Designing a small binder for 8-oxo-dGTP diphosphatase

A phenylalanine on a strand, lying between a lysine-rich stretch and a helix, is the landmark of this site on 8-oxo-dGTP diphosphatase from Thermoplasmata. The sequence shown may be only one domain of the enzyme.

Target: MIVTAAIIFKGEKILIAKRRHQWEFPGGRLEKGETMEECIVREIKEELNIDIAIIKKFMVVRNEEIELHVFIARYLEGEIKLNFHQDAKWIGLEELNEHEFLPLDRKIVERLLKSKQLSQGFNNKAD

Starting binder: SAREEVERRFDRLERYIRRNAPDGESRRQALQLLEEFRQEVRSMPDVDLAEAKLLFFFLFAEIQEIFGYIQ

Structure prediction before any mutation:
């Protein structure tokens, strides 16, 4: 089953949304006759009432049932409405560890956090 | 300006790739990704420094995966 997710950014913050008791990067199941980009834009509008621009594909994570395709997207406009999720937050990367994510989304978080750790060495080099 | 800072960050990342790629294939892949992302950011209206820093972070994450340091 092909599922899409978006890391939606606004300034330095990214959007996370809560399902039941766990957080996710919002998205949804790919439907016949649409591209993954079309799916993300449709699902985000339906679920959260915001408009976004897709920047690029970022990663794919898998389990036995789901192939989750993750995209980077820019927030354009709109006020968040919780048409599906129980909560939604704009957070900084440093706040990711403060939230419990769904199992596949946790893999996204782990990659982001590892990359953040590695980037400290890069950022500390003299120009 | 924000645009000038973005370009400086991309140039710094290019130097990082050339110095640190573990092999020629990884270097080619990372440089191609950097150029594609640079063009995407250039096409974005009104990019500010906060967004630029986050976009740079996402690019850095992909480069680390290409180098085999994460995932």
């Amino acid at each position: 089953m092909i599922v899409t997710a978006a890391i939606i950014f606004k300034g330095e913050k990214i959007l996370i949304a809560k399902r039941r008791h766990q957080w996710e990067f919002p998205g949804g199941r790919l439907e016949k006759g649409e591209t993954m980009e079309e799916c993300i834009v449709r699902e985000i509008k339906e679920e959260l009432n915001i408009d976004i621009a897709i920047i690029k594909k970022f990663m794919v994570v898998r389990n036995e049932e789901i192939e989750l395709h993750v995209f980077i997207a820019r927030y354009l406009e709109g006020e968040i409405k919780l048409n599906f999720h129980q909560d939604a937050k704009w957070i900084g990367l440093e706040e990711l560890n403060e939230h419990e994510f769904l199992p596949l989304d946790r893999k996204i978080v782990e990659r982001l956090l590892k990359s953040k750790q590695l980037s400290q060495g890069f950022n500390n080099k003299a120009d | 300006s924000a645009r000038e800072e973005v370009e400086r960050r991309f140039d710094r990342l290019e130097r990082y790739i050339r110095r640190n790629a573990p092999d020629g294939e990884s270097r080619r892949q990372a440089l191609q990704l950097l150029e594609e992302f640079r063009q995407e950011v250039r096409s974005m209206p009104d990019v500010d420094l906060a967004e630029a820093k986050l976009l740079f972070f996402f690019l850095f994450a992909e480069i680390q995966e290409i180098f085999g340091y994460i995932q």

All structures and effects on binding here are estimates from a computer model, not measurements.

The binder has three helices. The third lies across that landmark, target F58, and nearby target F9, while the first reaches target F122. Substitutions are always in the binder, and each variant is compared with the baseline, the best design so far.

With M to I at position 44 and A to G at position 50, is the binder predicted to attach better?

Prediction: Yes, better, and this variant becomes the baseline. In the binder's loop, branched isoleucine keeps methionine's contact with target R74 and trades target F9 for I55. Glycine in the third helix only grazes target G11 and E12, where alanine packed. These contacts do not single out either substitution.

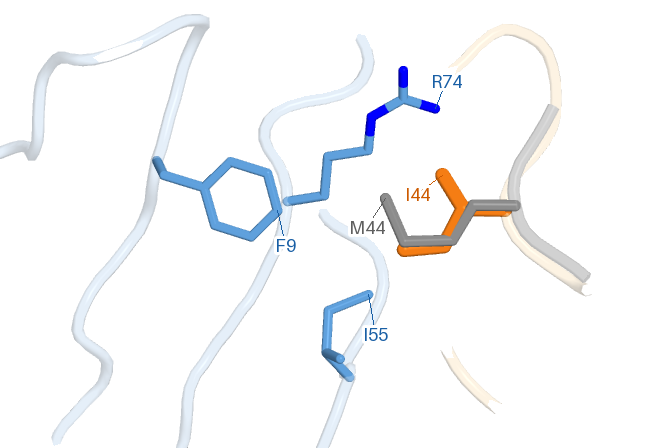
M to I at position 44 near target F9, I55 and R74, with the old side chain gray, the new one orange and target residues blue. These views use one predicted model apiece and draw its polar contacts as dashes; only those that persist from model to model count as bonds in the text.

Are G to M at position 50 and F to M at position 58 harmful or helpful?

Prediction: Very harmful, apparently, with no reliable bound arrangement. The binder's F58 had nestled against target I7, F58, I72 and L112. Flexible methionine may fill that hydrophobic patch poorly, or crowd the target's loop at position 50.

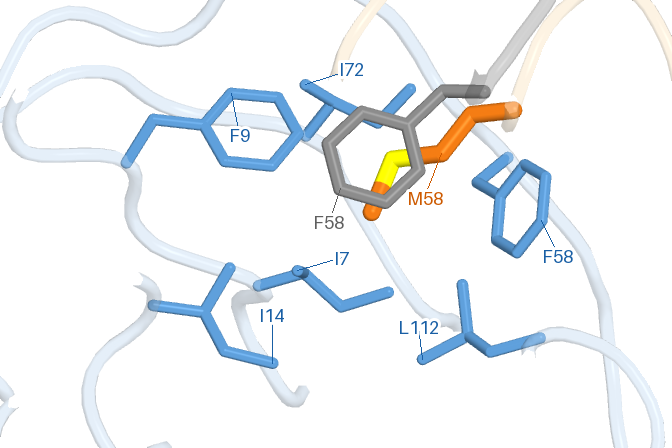
F to M at position 58 near target I7, F58, I72 and L112.

Is the variant with L to D at position 33 and E to Y at position 51 a stronger predicted binder?

Prediction: No, weaker. Aspartate in the second helix gains a salt bridge to target K56. Tyrosine in the third still touches target F9 and G11 but cannot keep glutamate's salt bridge to target R74, a plausible cost even though binder E40 picks one up.

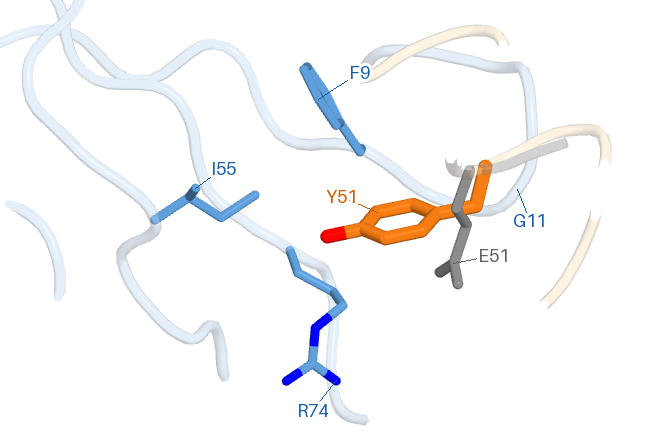
E to Y at position 51 near target F9, G11 and R74.

How is modelled binding affected by R to E at position 12, L to T at position 33 and E to D at position 51?

Prediction: Negatively. The first helix loses arginine's hydrogen bond to the backbone of target F122 and its salt bridge to target D127. Threonine, like leucine, just brushes target K56. Aspartate keeps the bridge to target R74 and adds a hydrogen bond to target G11's backbone. The cause is unclear.

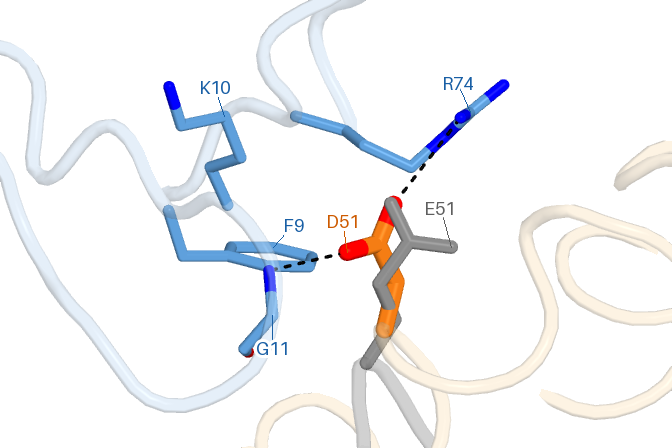
E to D at position 51 near target F9, G11 and R74.

Is attachment expected to improve with L to Q at position 13, P to Y at position 45 and F to M at position 57?

Prediction: No, it is far poorer. Glutamine still meets target F122, but position 45 loses its backbone hydrogen bond to target R74. Methionine in the third helix retains target L93, S115 and K116 and reaches S119, yet misses L112, perhaps for lack of a broad ring.

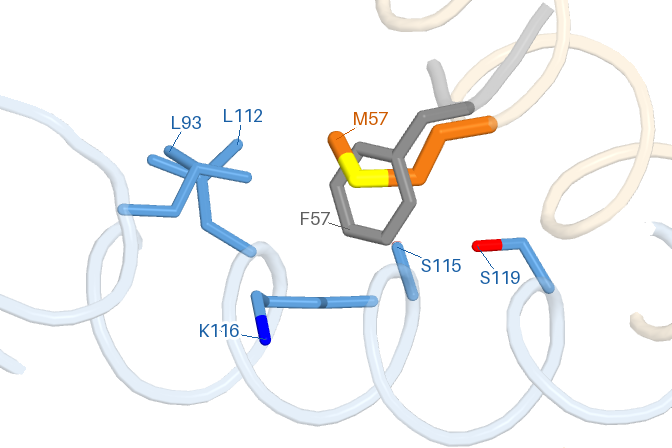
F to M at position 57 near target L93, L112, S115 and K116.

Do A to L at position 61 and I to F at position 70 hurt or help?

Prediction: They apparently hurt a great deal. Leucine adds packing on target R111, L112 and S115 but loses alanine's backbone hydrogen bond to S115. Phenylalanine in the binder's tail extends from target R111 and K114 to S115 and L118. The extra bulk may disturb a close fit.

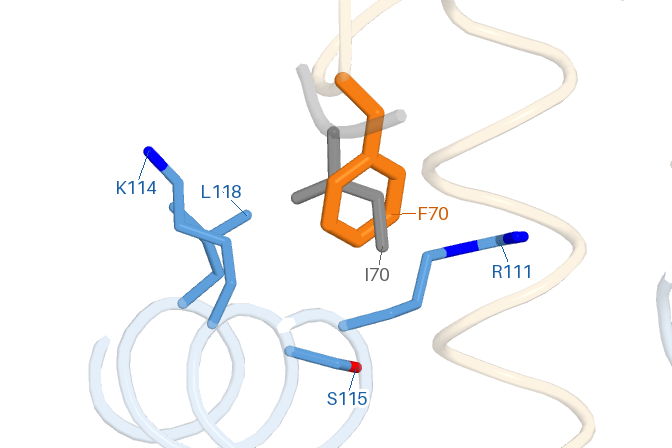
I to F at position 70 near target R111, K114, S115 and L118.

Do I to K at position 44 and F to L at position 58 make a stronger predicted binder?

Prediction: No, a much weaker one. Lysine loses isoleucine's hold on target I55 and R74, possibly repelled by the arginine. Leucine stays in the hydrophobic patch, exchanging target I7 for F9, but offers no aromatic ring to target F58.

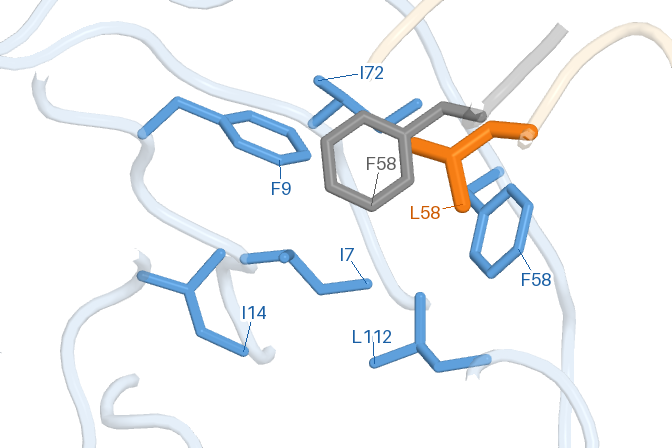
F to L at position 58 near target I7, F9, F58 and I72.

What happens to computed binding with F to D at position 37 and E to Y at position 62?

Prediction: It suffers badly. Aspartate in the second helix replaces packing on target K56 with a salt bridge. Tyrosine gives up glutamate's bridge to that lysine and hardly reaches target F58. The new charge pair may not repay the lost packing.

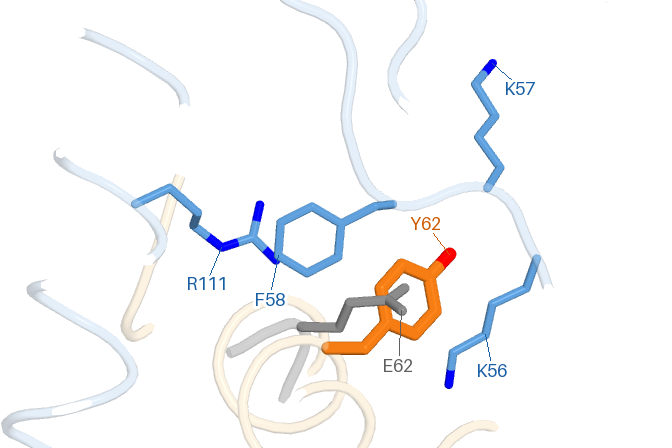
E to Y at position 62 near target K56, F58 and R111.

Does the modelled binder attach better with E to K at position 40, K to R at position 53 and Y to L at position 69?

Prediction: No, about as before, so the baseline stays. Lysine settles against target I55, arginine pairs with target E12, and leucine, like tyrosine, only skims target L118. All three positions made faint contacts before, which may explain the tolerance.

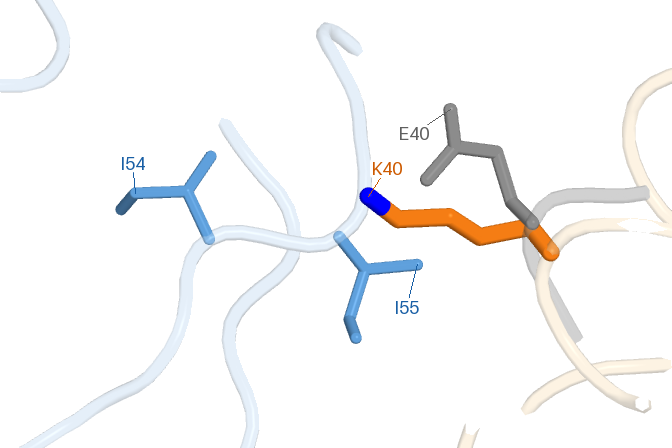
E to K at position 40 near target I54 and I55.

Are R to E at position 12, Y to F at position 16 and E to D at position 51 harmful or helpful?

Prediction: Helpful, apparently, and all three enter the baseline. Glutamate again gives up arginine's contacts, while phenylalanine in the first helix packs on target F122 as tyrosine did. Shorter aspartate again engages both target R74 and the backbone of G11. The substitutions at 12 and 51 fared worse alongside threonine at 33, so keeping leucine there, which now packs on target K56, or removing the hydroxyl at 16 may make the difference.

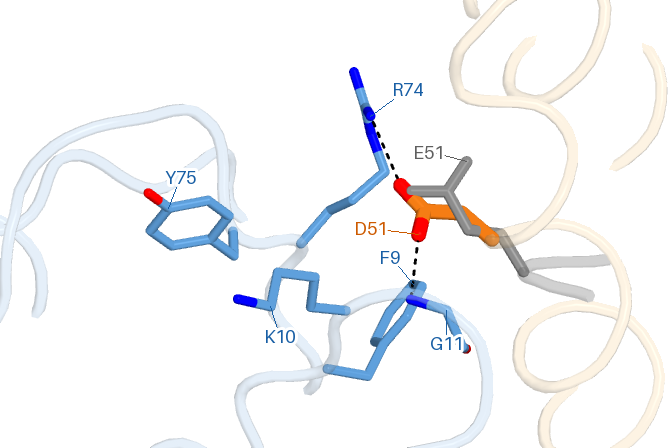
E to D at position 51 near target F9, G11, R74 and Y75.

Is the variant with E to M at position 62, Q to M at position 64 and E to S at position 65 a stronger predicted binder?

Prediction: No, equivalent, and it is not kept. Along the third helix, position 62 still packs on target F58, and 64 retains target L118 while losing its hydrogen bonds to S115. Serine replaces a salt bridge to target R111 with a hydrogen bond. These polar contacts seem negotiable.

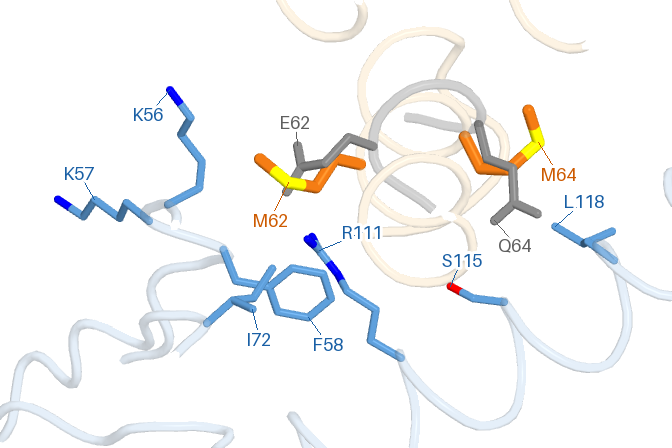
E to M at position 62 and Q to M at position 64 near target F58, S115 and L118.

How is modelled binding affected by F to L at position 57 and E to L at position 65?

Prediction: Very negatively. Position 57 again loses target L112, and position 65 loses its salt bridge to target R111. Serine also lacked that bridge without evident cost, so suspicion leans toward the missing ring.

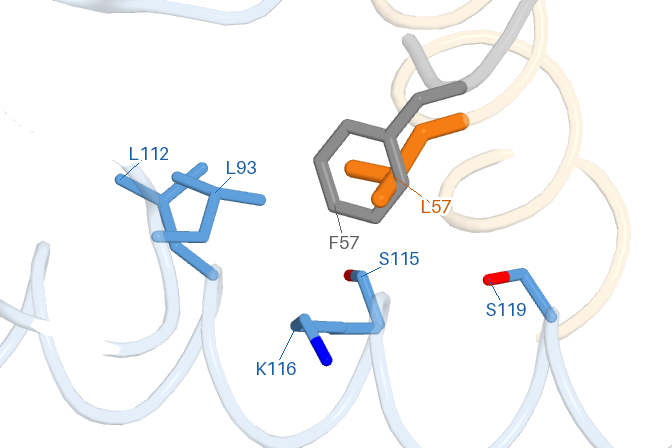
F to L at position 57 near target L93, L112, S115 and K116.

After D to W at position 51 and K to R at position 53, is better attachment expected?

Prediction: No, it is much worse. Tryptophan packs on target F9, I55 and R74 but forfeits the salt bridge to R74. Arginine keeps lysine's pairing with target E12 and was tolerated earlier, making the bulky, uncharged tryptophan the likelier cause.

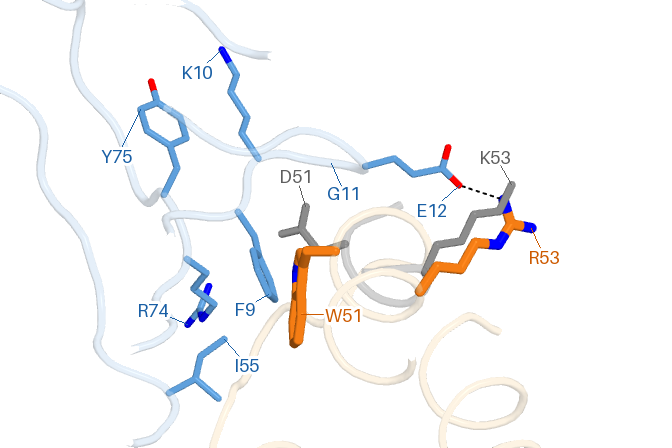
D to W at position 51 and K to R at position 53 near target F9, E12 and R74.

Do R to H at position 9, F to I at position 16 and Q to L at position 64 hurt or help?

Prediction: They appear to hurt. Histidine loses a faint touch on target N123, and isoleucine loses phenylalanine's packing on target F122. Leucine keeps target L118 but drops the hydrogen bonds to S115. Methionine at 64 did likewise in a neutral variant, which suggests position 16 matters more.

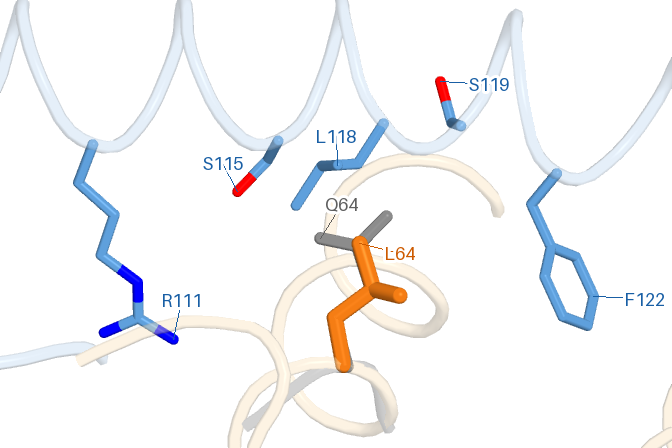
Q to L at position 64 near target S115 and L118.

Do F to L at position 16, F to Y at position 60 and Q to W at position 64 give a stronger predicted binder?

Prediction: No, weaker. Leucine still reaches target F122, but tyrosine in the third helix loses it and scarcely meets target S119. Tryptophan leaves target S115 for S119 and F122 while keeping L118, possibly displacing its neighbor at 60.

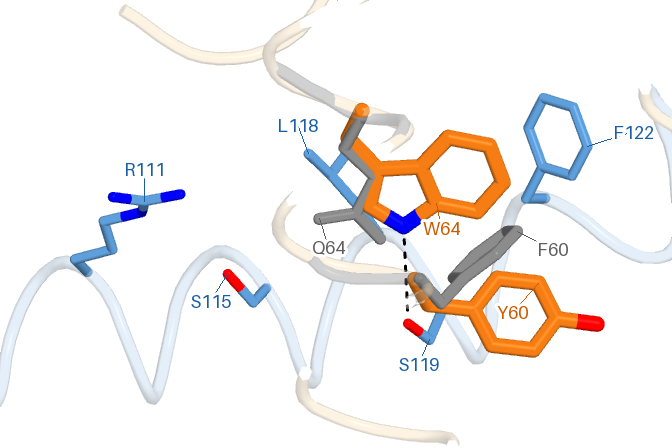
Q to W at position 64 and F to Y at position 60 near target L118, S119 and F122.

What do F to L at position 58 and E to F at position 62 do to computed binding?

Prediction: They weaken it sharply. Leucine keeps target F58 and I72 but loses I7 and F9. The new phenylalanine adds target I72 to glutamate's contact with target F58, yet a ring one helical turn away seems no replacement.

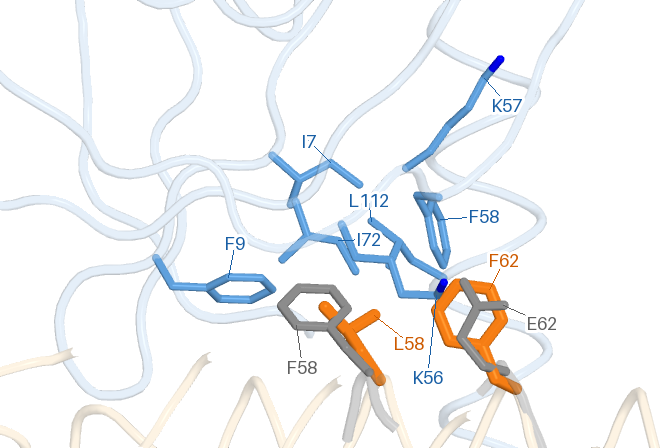
F to L at position 58 and E to F at position 62 near target I7, F9, F58 and I72.

Is the binder predicted to attach better with D to A at position 48, D to R at position 51 and F to H at position 57?

Prediction: No, far less well, and no dependable complex emerges. The loop aspartate at 48 was only marginally in contact with target R74. Arginine at 51 would face that residue's like charge, and polar histidine would meet target L93 and L112; either could be responsible.

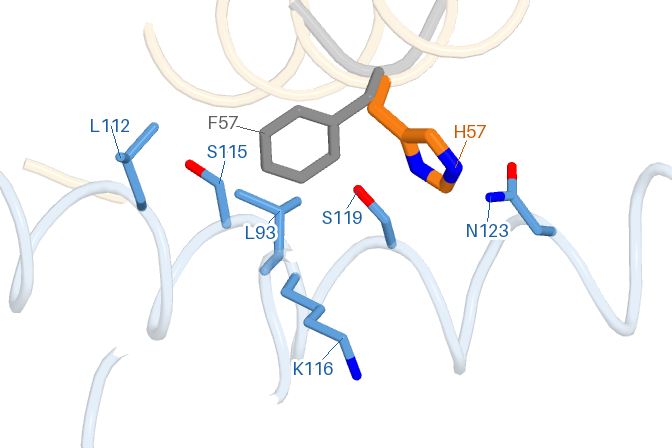
F to H at position 57, laid onto the earlier design's pose, near target L93, L112 and K116.

Are F to L at position 58, F to M at position 60 and E to Y at position 65 harmful or helpful?

Prediction: Harmful, apparently. Leucine loses target F9, methionine loses target F122, and tyrosine rests on target R111 without glutamate's salt bridge. Thinner aromatic packing is a plausible reason.

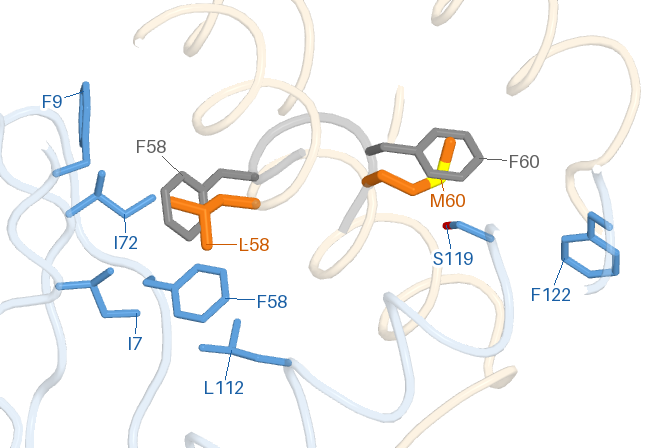
F to L at position 58 and F to M at position 60 near target F9, F58 and F122.

Is the variant with G to L at position 50 and A to Q at position 61 a stronger predicted binder?

Prediction: No, much weaker, with no trustworthy placement on the target. Glycine sat beside target G11, while alanine packed on target F58 and made a backbone hydrogen bond to target R111. Either spot may lack room for a larger side chain.

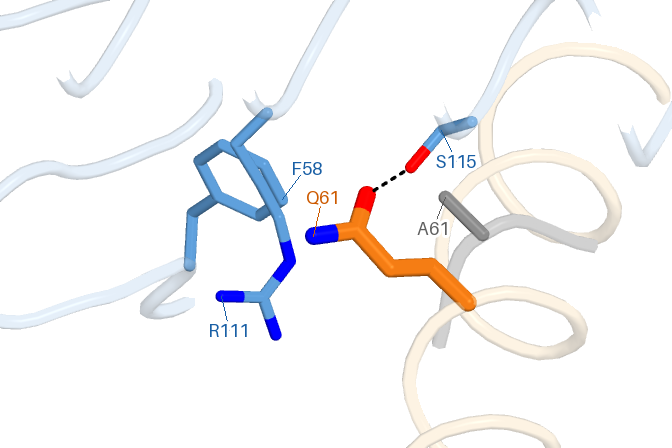
A to Q at position 61 near target F58, R111 and S115.

The best design overall carries E12, F16, I44, G50 and D51. It is predicted to bind better than the start, with a confidently modelled interface.

Final binder: SAREEVERRFDELERFIRRNAPDGESRRQALQLLEEFRQEVRSIPDVDLGDAKLLFFFLFAEIQEIFGYIQ

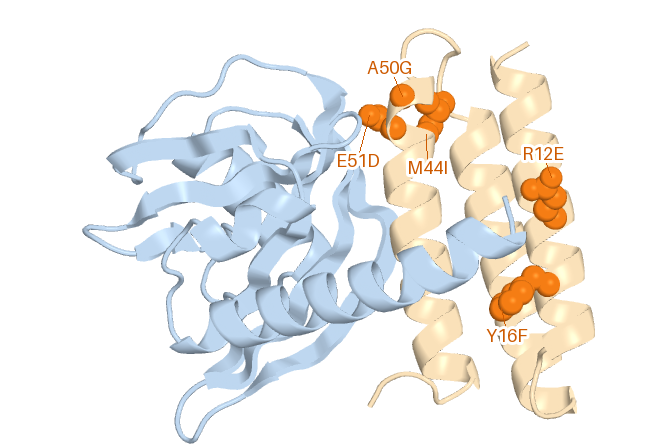
The whole final complex, with the target pale blue, the binder pale orange and side chains that differ from the start as orange spheres.

The predictions favor a hydrophobic third helix, though every inference comes from combined substitutions. Binder F58 covers target I7, F9, F58 and I72, and binder F57 covers target L93 and L112, with binder L54 and L55 packing on target F9. Phenylalanines at binder positions 16 and 60 meet target F122. At the rim, the predictions favor an acid at binder position 51 for target R74, isoleucine nearby at 44, and a positive charge at 53 for target E12.

Binder positions 40, 64 and 69 appear more forgiving. The changes to avoid are removing the rings at 57 or 58, placing a bulky or positive residue at 51, and putting large side chains at 50 or 61, since every variant containing one of these has weaker predicted binding.